Binder changes at the helical face of a Roseobacter phage tail assembly chaperone

The binder, a 67-residue minibinder, covers a mixed surface of a phage tail assembly chaperone from Roseobacter. The centre of that surface is a long, alanine-rich helix near the target's C-terminus. Beside it lie a short acidic helix with its flanking loops and the edge of a strand. No binder described here was made or tested; the structures and the binding effects are all computed.

Target sequence (possibly one domain of the protein): MFKIEKEPKFWAEVKVLTPIDDGHREDSFRARFKVQPAETVEQFDLGMNGEDMAEFLRTTVVDLSDIQDDDGKALPFSPELLNTMIGNYGARLAMINTYAAAVAKARAGN

Starting design: DDDEDERYYRVILRIARSLRRAIGQLGNGEFAGDPELVEFLEDQADEVIEAAQELERAYLRRRRRRQ

Folding the sequences together gives this model.
């Protein structure tokens, strides 16, 4: 069997630790990532350059779910919502970690 | 293919190691005083490192089988 997968996509749970007044709360949301070729990922300095982190996420995250506003209403995916999540440094790092782990595990399992 | 798998584990491993170093530096500065947050982020990066190493092992097993 032969299959061409130009832009495969996947959902993953992104776990974030949120500081609160007296400790921490583990929160999560779901992000849909497109799988980038290794050559594309190589263009970004994802550990040391915040602009590269943001640009990678803007080109790689195609959907977000399980995010609410402060009234508890679900926020739909938008470029503005993604920029808000990228601006949260804990969420930014968690999204990159989640992407990297998921892609590595999927390729190892094949 | 093999070339893509080899490039992938190297790229992912580089990312995870760079992130772990950056998180450690934040633990000495911006996140100083919040070791639980630093540990949480470091654990996530360590999970990526472990996944990349498993990908490397899988690649090497496949390469040996083809020789």

The binder lays two helices on this surface. In the starting design, helix 1 ran along the target's Ala38–Glu42 helix and the loop through Gly47, with Asp5 in a salt bridge to Arg107. Helix 2 placed Phe40 on the strand at Lys15–Leu17 and its later residues along the C-terminal helix, from Asn97 to Ala108. Asp34 and Glu36, near the start of helix 2, both hydrogen-bonded to His24. This design was the first baseline.

In trial 1, the Val48Thr variant was a keeper, predicted to bind the target far better. Binder Val48, on helix 2, had rested on target Asn97, Ala100 and Ala101. Thr48 kept the two alanines and added hydrogen bonds to both the side chain and the backbone of Asn97. A polar side chain of similar size probably suits this spot because it can pair with Asn97 without giving up the alanine contacts. Ser18 also gained hydrogen bonds to Asp45 and the Met48 backbone. Thr48 was carried forward.

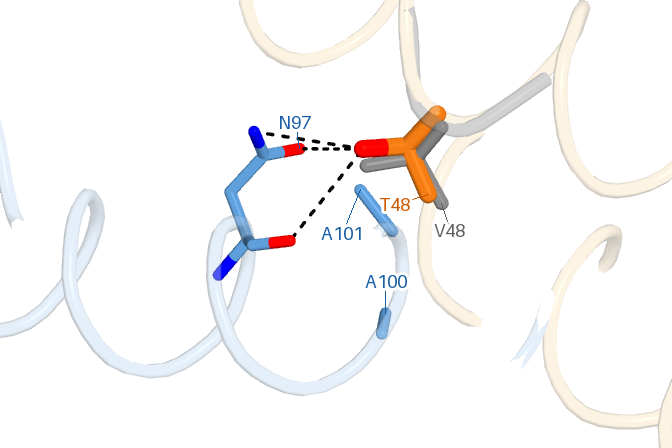
Close-up of Val48Thr, with the old side chain in gray, the new one in orange and target residues Asn97, Ala100 and Ala101 in blue. In every panel, a dashed line is a polar contact in that particular model; the text follows the consensus of the predictions, so the two can differ.

In trial 2, with Gln44Tyr, the binder appeared in the model to bind the target less tightly. Gln44, on helix 2, had hydrogen-bonded to the backbone of Lys15. Tyr44 kept that bond, lay against Lys15, Ala94 and Asn97, and added a bond to Thr98. The local contacts therefore do not explain the loss. Elsewhere, Ser18 lost its bonds to Asp45 and Met48, and Ile12 lost Ala104; the bulkier ring may have disturbed the fit. The baseline stayed.

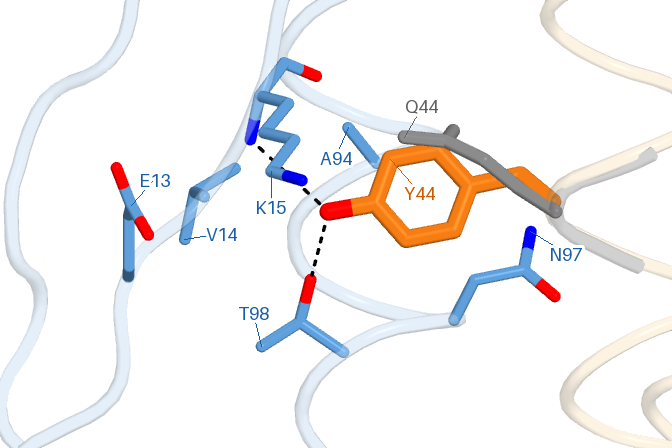
Close-up of Gln44Tyr beside target residues Lys15, Ala94, Asn97 and Thr98.

In trial 3, predicted binding to the target under Glu36Ser and Phe40Tyr together was impaired. Both residues sit early in helix 2. Glu36 had hydrogen-bonded to His24, whereas the short, uncharged Ser36 had only slight contact there. Tyr40 stayed on Val16, Leu17 and Glu26 and gained a hydrogen bond to Glu26, but lost Lys15. The missing His24 bond is a plausible cause, though this trial could not separate the two changes. Neither was kept.

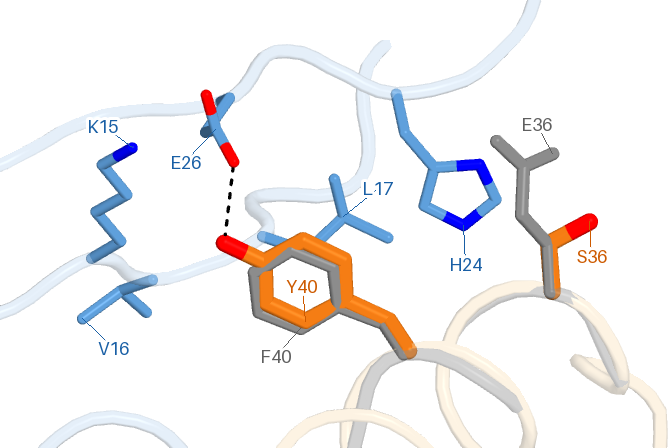
Close-up of Glu36Ser and Phe40Tyr beside target residues Lys15, Val16, Leu17, His24 and Glu26.

In trial 4, the Arg14Lys variant was predicted to bind the target less well than the baseline. Arg14, on helix 1, had hydrogen-bonded to the backbone of Glu42 and Phe44 and lain against Glu42. Lys14 held no lasting contact with the target, despite carrying the same positive charge. Charge alone therefore seems insufficient here; arginine's larger, multiply bonding head group probably matters. Arg14 was retained.

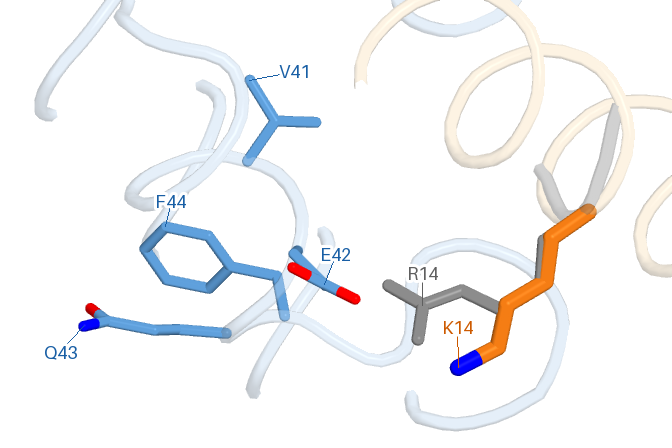
Close-up of Arg14Lys beside target residues Val41, Glu42, Gln43 and Phe44.

In trial 5, measured against the baseline, Leu19Ala with Phe40Leu lowered the predicted affinity for the target. On helix 1, Leu19 had covered Gly47, Ile96 and Asn97, while Ala19 made only marginal contact with Gly47 and Leu93. On helix 2, Leu40 kept Leu17 and met His24, but lost Lys15, Val16 and Glu26. Both new side chains are smaller and probably left the surface less well covered. Their separate shares are unknown, and both were dropped.

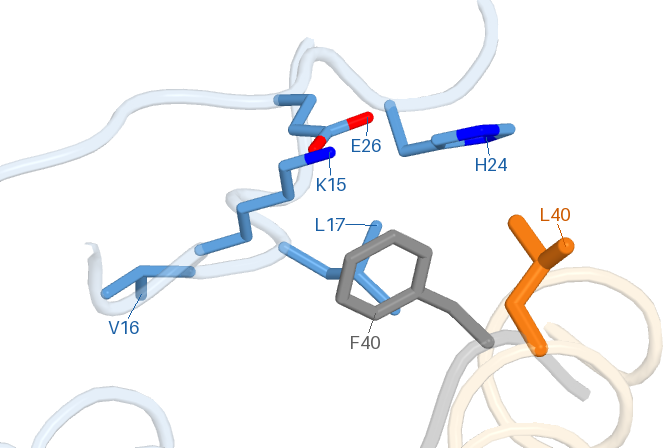
Close-up of Phe40Leu beside target residues Lys15, Val16, Leu17, His24 and Glu26.

In trial 6, put simply, Arg14Asn with Phe40Met made this binder stick to the target far less tightly, by prediction. Asn14, shorter and uncharged, lost every steady contact that Arg14 had made with Glu42 and Phe44. Met40 held on to Leu17 alone. The loss of Arg14's bonds and of Phe40's broad aromatic contact could each have contributed. The baseline was unchanged, still differing from the start only by Thr48.

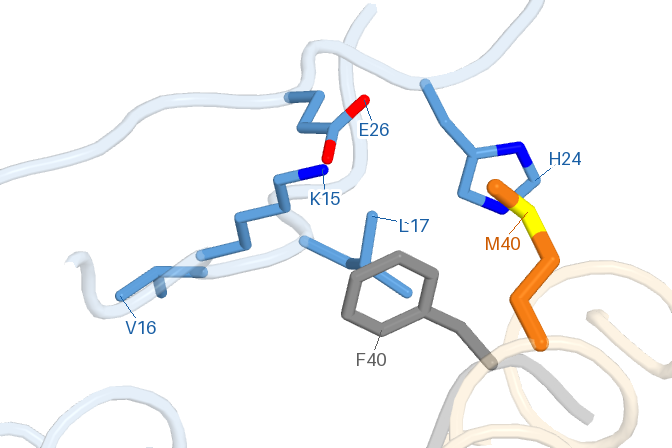
Close-up of Phe40Met beside target residues Lys15, Val16, Leu17, His24 and Glu26.

In trial 7, the variant with Ile12Thr and Leu19Thr was a keeper, predicted to bind the target better. Both positions are on helix 1. Thr12 touched the same residues as Ile12, Ala100 and Ala104. Thr19 kept Gly47 and Asn97, exchanged Ile96 for Leu93, and gained a hydrogen bond to Asn97. That new polar pairing may have helped, but the pair was never split, so Thr12's share is unknown. Both threonines joined the baseline.

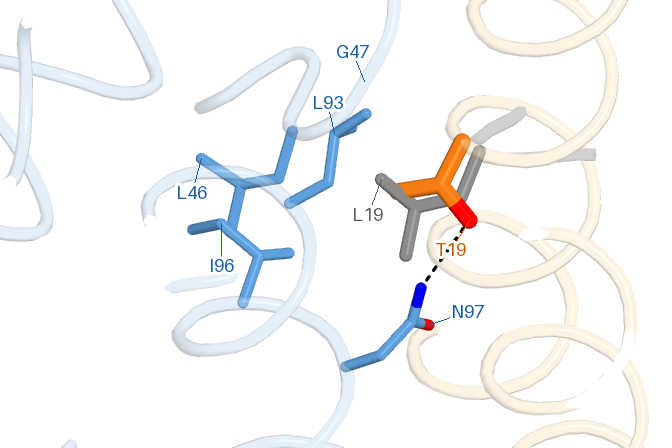
Close-up of Leu19Thr beside target residues Leu46, Gly47, Leu93, Ile96 and Asn97.

In trial 8, with Gln25Tyr and Leu26Ala, the binder appeared in the model to bind the target more tightly. Both residues lie near the end of helix 1. Gln25 had touched Met48, but Tyr25 kept no steady target contact. Ala26 still rested on Tyr89, as Leu26 had. Nearby, Glu30 and Phe31 now reached Tyr89, and Ile23 reached Leu93. Perhaps the smaller Ala26 made room for them, but the contacts do not settle which change mattered. Both were carried forward.

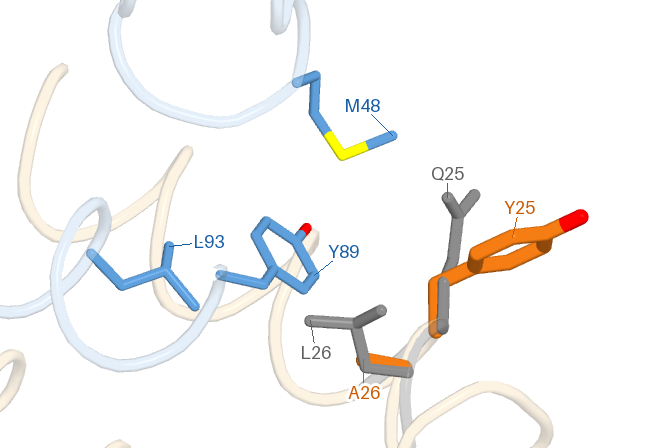
Close-up of Gln25Tyr and Leu26Ala beside target residues Met48, Tyr89 and Leu93.

In trial 9, predicted binding to the target under Val11Ile was preserved, at about the baseline level. Val11, on helix 1, sat against Val41 and Glu42. Ile11 kept both and added Ala38, while Tyr8 lost Pro37 and Ile23 lost Leu93. The slightly larger greasy side chain seems merely tolerated, its gain perhaps offset by those losses. Val11 stayed.

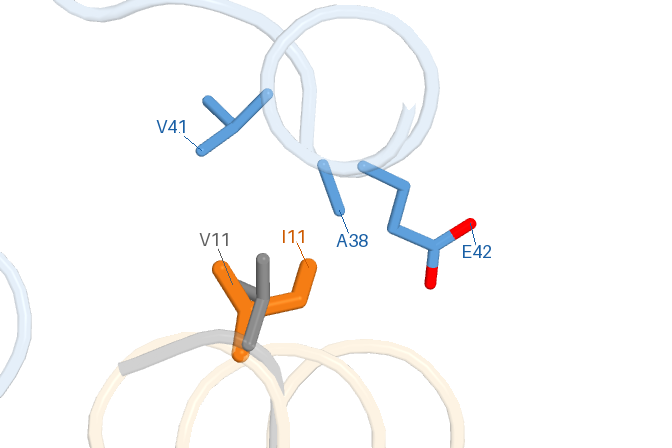
Close-up of Val11Ile beside target residues Ala38, Val41 and Glu42.

In trial 10, the variant with Asp5Asn and Ala16Ser was predicted to bind the target far less well than the baseline. Both positions are on helix 1. Asp5 had formed a salt bridge with Arg107, and Ala16 had only grazed Asn97. The model no longer placed the variant reliably on the target, so its new contacts cannot be read. Asparagine has no charge to offer Arg107, which is a likely reason, but the part played by Ser16 was not isolated. Neither change was kept.

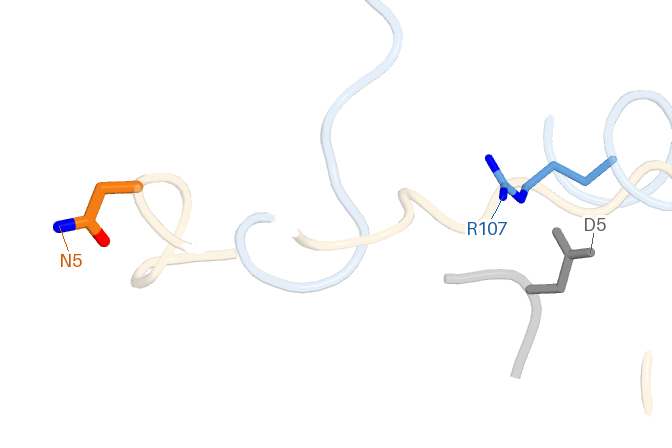
Close-up of Asp5Asn beside target residue Arg107, with the variant laid onto the earlier design's pose.

In trial 11, measured against the baseline, Phe40Tyr kept the predicted affinity for the target about level. Tyr40 retained all of Phe40's contacts, with Lys15, Val16, Leu17 and Glu26, and added a hydrogen bond to Glu26. The aromatic ring is probably what this strand edge needs, with the extra hydroxyl bringing no clear benefit. The result also makes Glu36Ser the likelier culprit in trial 3, although that pair was tried on an earlier baseline. Phe40 stayed.

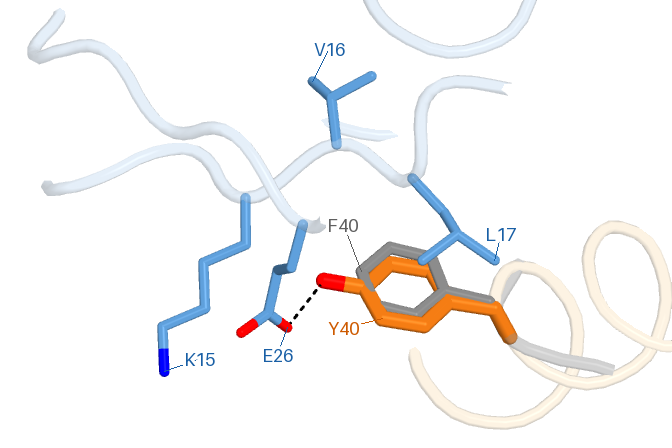
Close-up of Phe40Tyr beside target residues Lys15, Val16, Leu17 and Glu26.

In trial 12, put simply, Ile15Trp with Phe40Tyr made this binder stick to the target less tightly, by prediction. Ile15, on helix 1, had touched Leu46 and Ala100. Trp15 kept both and added Val41 and Ile96, yet Thr12 lost its two alanines and Arg14 its bond to the Glu42 backbone. Since Phe40Tyr alone had been neutral on this same baseline, Trp15 is the probable cause, perhaps by crowding its neighbours. The baseline stood.

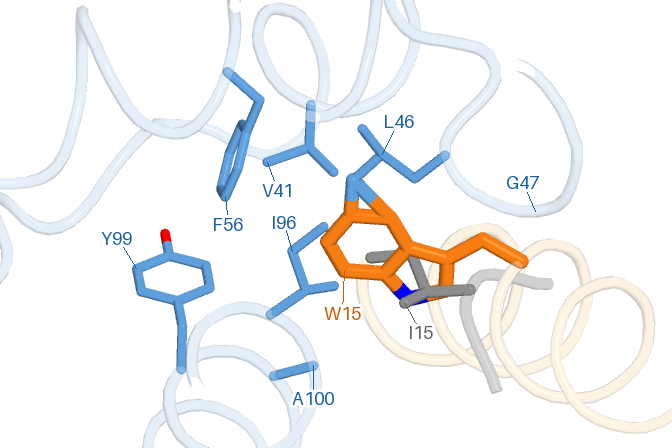
Close-up of Ile15Trp beside target residues Val41, Leu46, Gly47, Ile96 and Ala100.

In trial 13, the variant with Gln44Glu and Leu55Phe was a drop, predicted to bind the target worse. Both residues are on helix 2. Glu44 lost the hydrogen bond to the Lys15 backbone and the contact with Ala94, keeping only a faint touch on Asn97. Phe55 met the same residues as Leu55: Ala104, Arg107 and Ala108. Replacing a neutral amide with a charged acid probably cost the Lys15 bond, though Phe55 may also have contributed. Neither was kept.

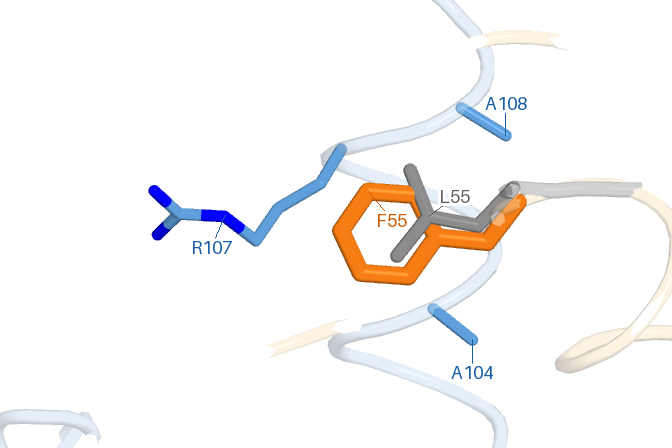
Close-up of Leu55Phe beside target residues Ala104, Arg107 and Ala108.

In trial 14, with Asp34Glu, the binder appeared in the model to bind the target about as tightly as before. Asp34, in the loop between the helices, had hydrogen-bonded to His24 and lain against it. Glu34 kept the bond but lost the closer contact, while Leu41 gained Gly90. Either acid probably serves here because both can pair with His24. Asp34 stayed.

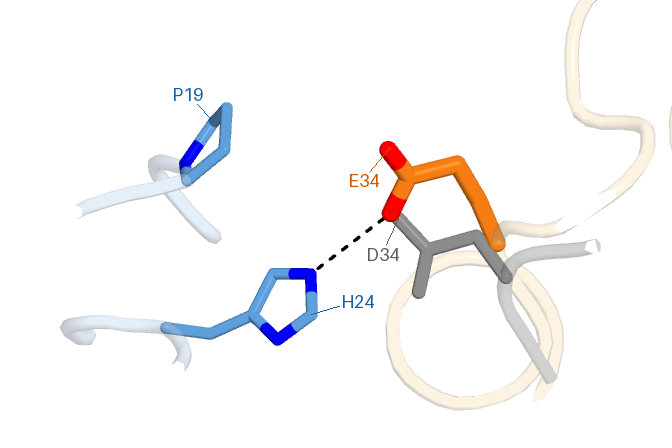
Close-up of Asp34Glu beside target residues Pro19 and His24.

In trial 15, predicted binding to the target under Glu4Asp and Leu55Phe was impaired. Glu4, at the start of helix 1, had hydrogen-bonded to the Ala38 backbone and touched Ala38 and Arg107. The shorter Asp4 lost the Ala38 bond and, although it formed a salt bridge with Arg107, came near the like-charged Glu39. Phe55 again matched Leu55's contacts. The lost bond and nearby repulsion may explain the result, but the pair was not separated. Neither was kept.

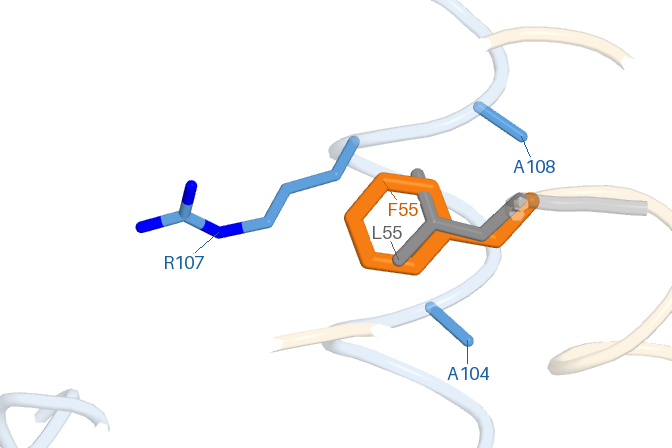
Close-up of Leu55Phe beside target residues Ala104, Arg107 and Ala108.

In trial 16, the variant with Thr12Ile and Arg14Ile was predicted to bind the target far less well than the baseline. Ile12, the starting residue restored, touched Val103 and Ala104 but lost Ala100. Ile14 made no steady contact, giving up Arg14's hold on Glu42. A greasy side chain cannot replace arginine's polar bonds, a likely part of the loss, while the cost of Ile12 remains unclear. Neither was kept.

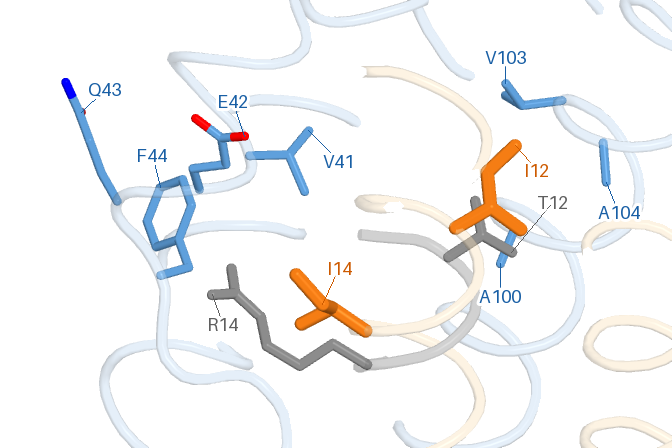
Close-up of Thr12Ile and Arg14Ile beside target residues Val41, Glu42, Ala100, Val103 and Ala104.

The overall best was therefore the design from trial 8, which carries Ile12Thr, Leu19Thr, Gln25Tyr, Leu26Ala and Val48Thr. It was predicted to bind far better than the starting design.

Final design: DDDEDERYYRVTLRIARSTRRAIGYAGNGEFAGDPELVEFLEDQADETIEAAQELERAYLRRRRRRQ

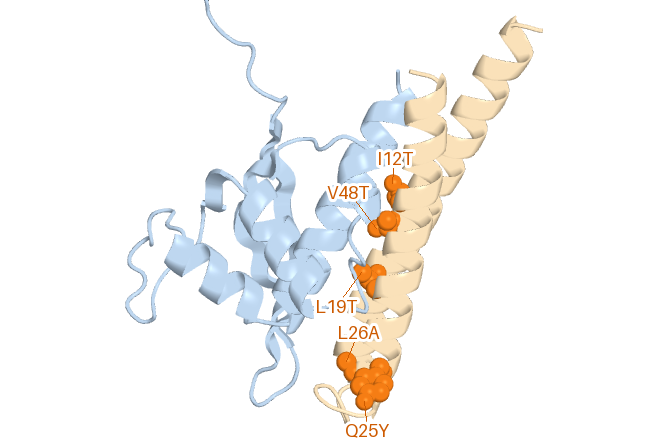
The whole final complex, with the target in pale blue, the binder in pale orange and the side chains that differ from the start as orange spheres.

For this target, the predictions favor small polar side chains facing Asn97. Thr48 has the clearest support, having been tested alone; Thr19 also bonds to Asn97, but arrived with Thr12. They favor arginine at position 14, where lysine alone was predicted to be worse and asparagine and isoleucine fell in pairs. At position 40 they favor an aromatic residue against the Lys15–Leu17 strand: tyrosine matched phenylalanine, while leucine and methionine appeared only in pairs predicted to bind less well. Acids suit the polar edges, with Asp5 facing Arg107, Glu36 facing His24, and either aspartate or glutamate at position 34. The evidence for Asp5 and Glu36 comes from paired changes. Glu4, bonded to the Ala38 backbone, also seems worth keeping, with the same caution.

The predictions advise against tryptophan at position 15 and against replacing Gln44 with tyrosine; glutamate there is doubtful too. Phe55 appeared in two pairs predicted to bind less well, without any change in its own contacts, so its effect is unresolved. Position 11 accepts either valine or isoleucine. More contact was not reliably better: Tyr44 and Trp15 both touched more of the target, yet their variants were predicted to bind less well.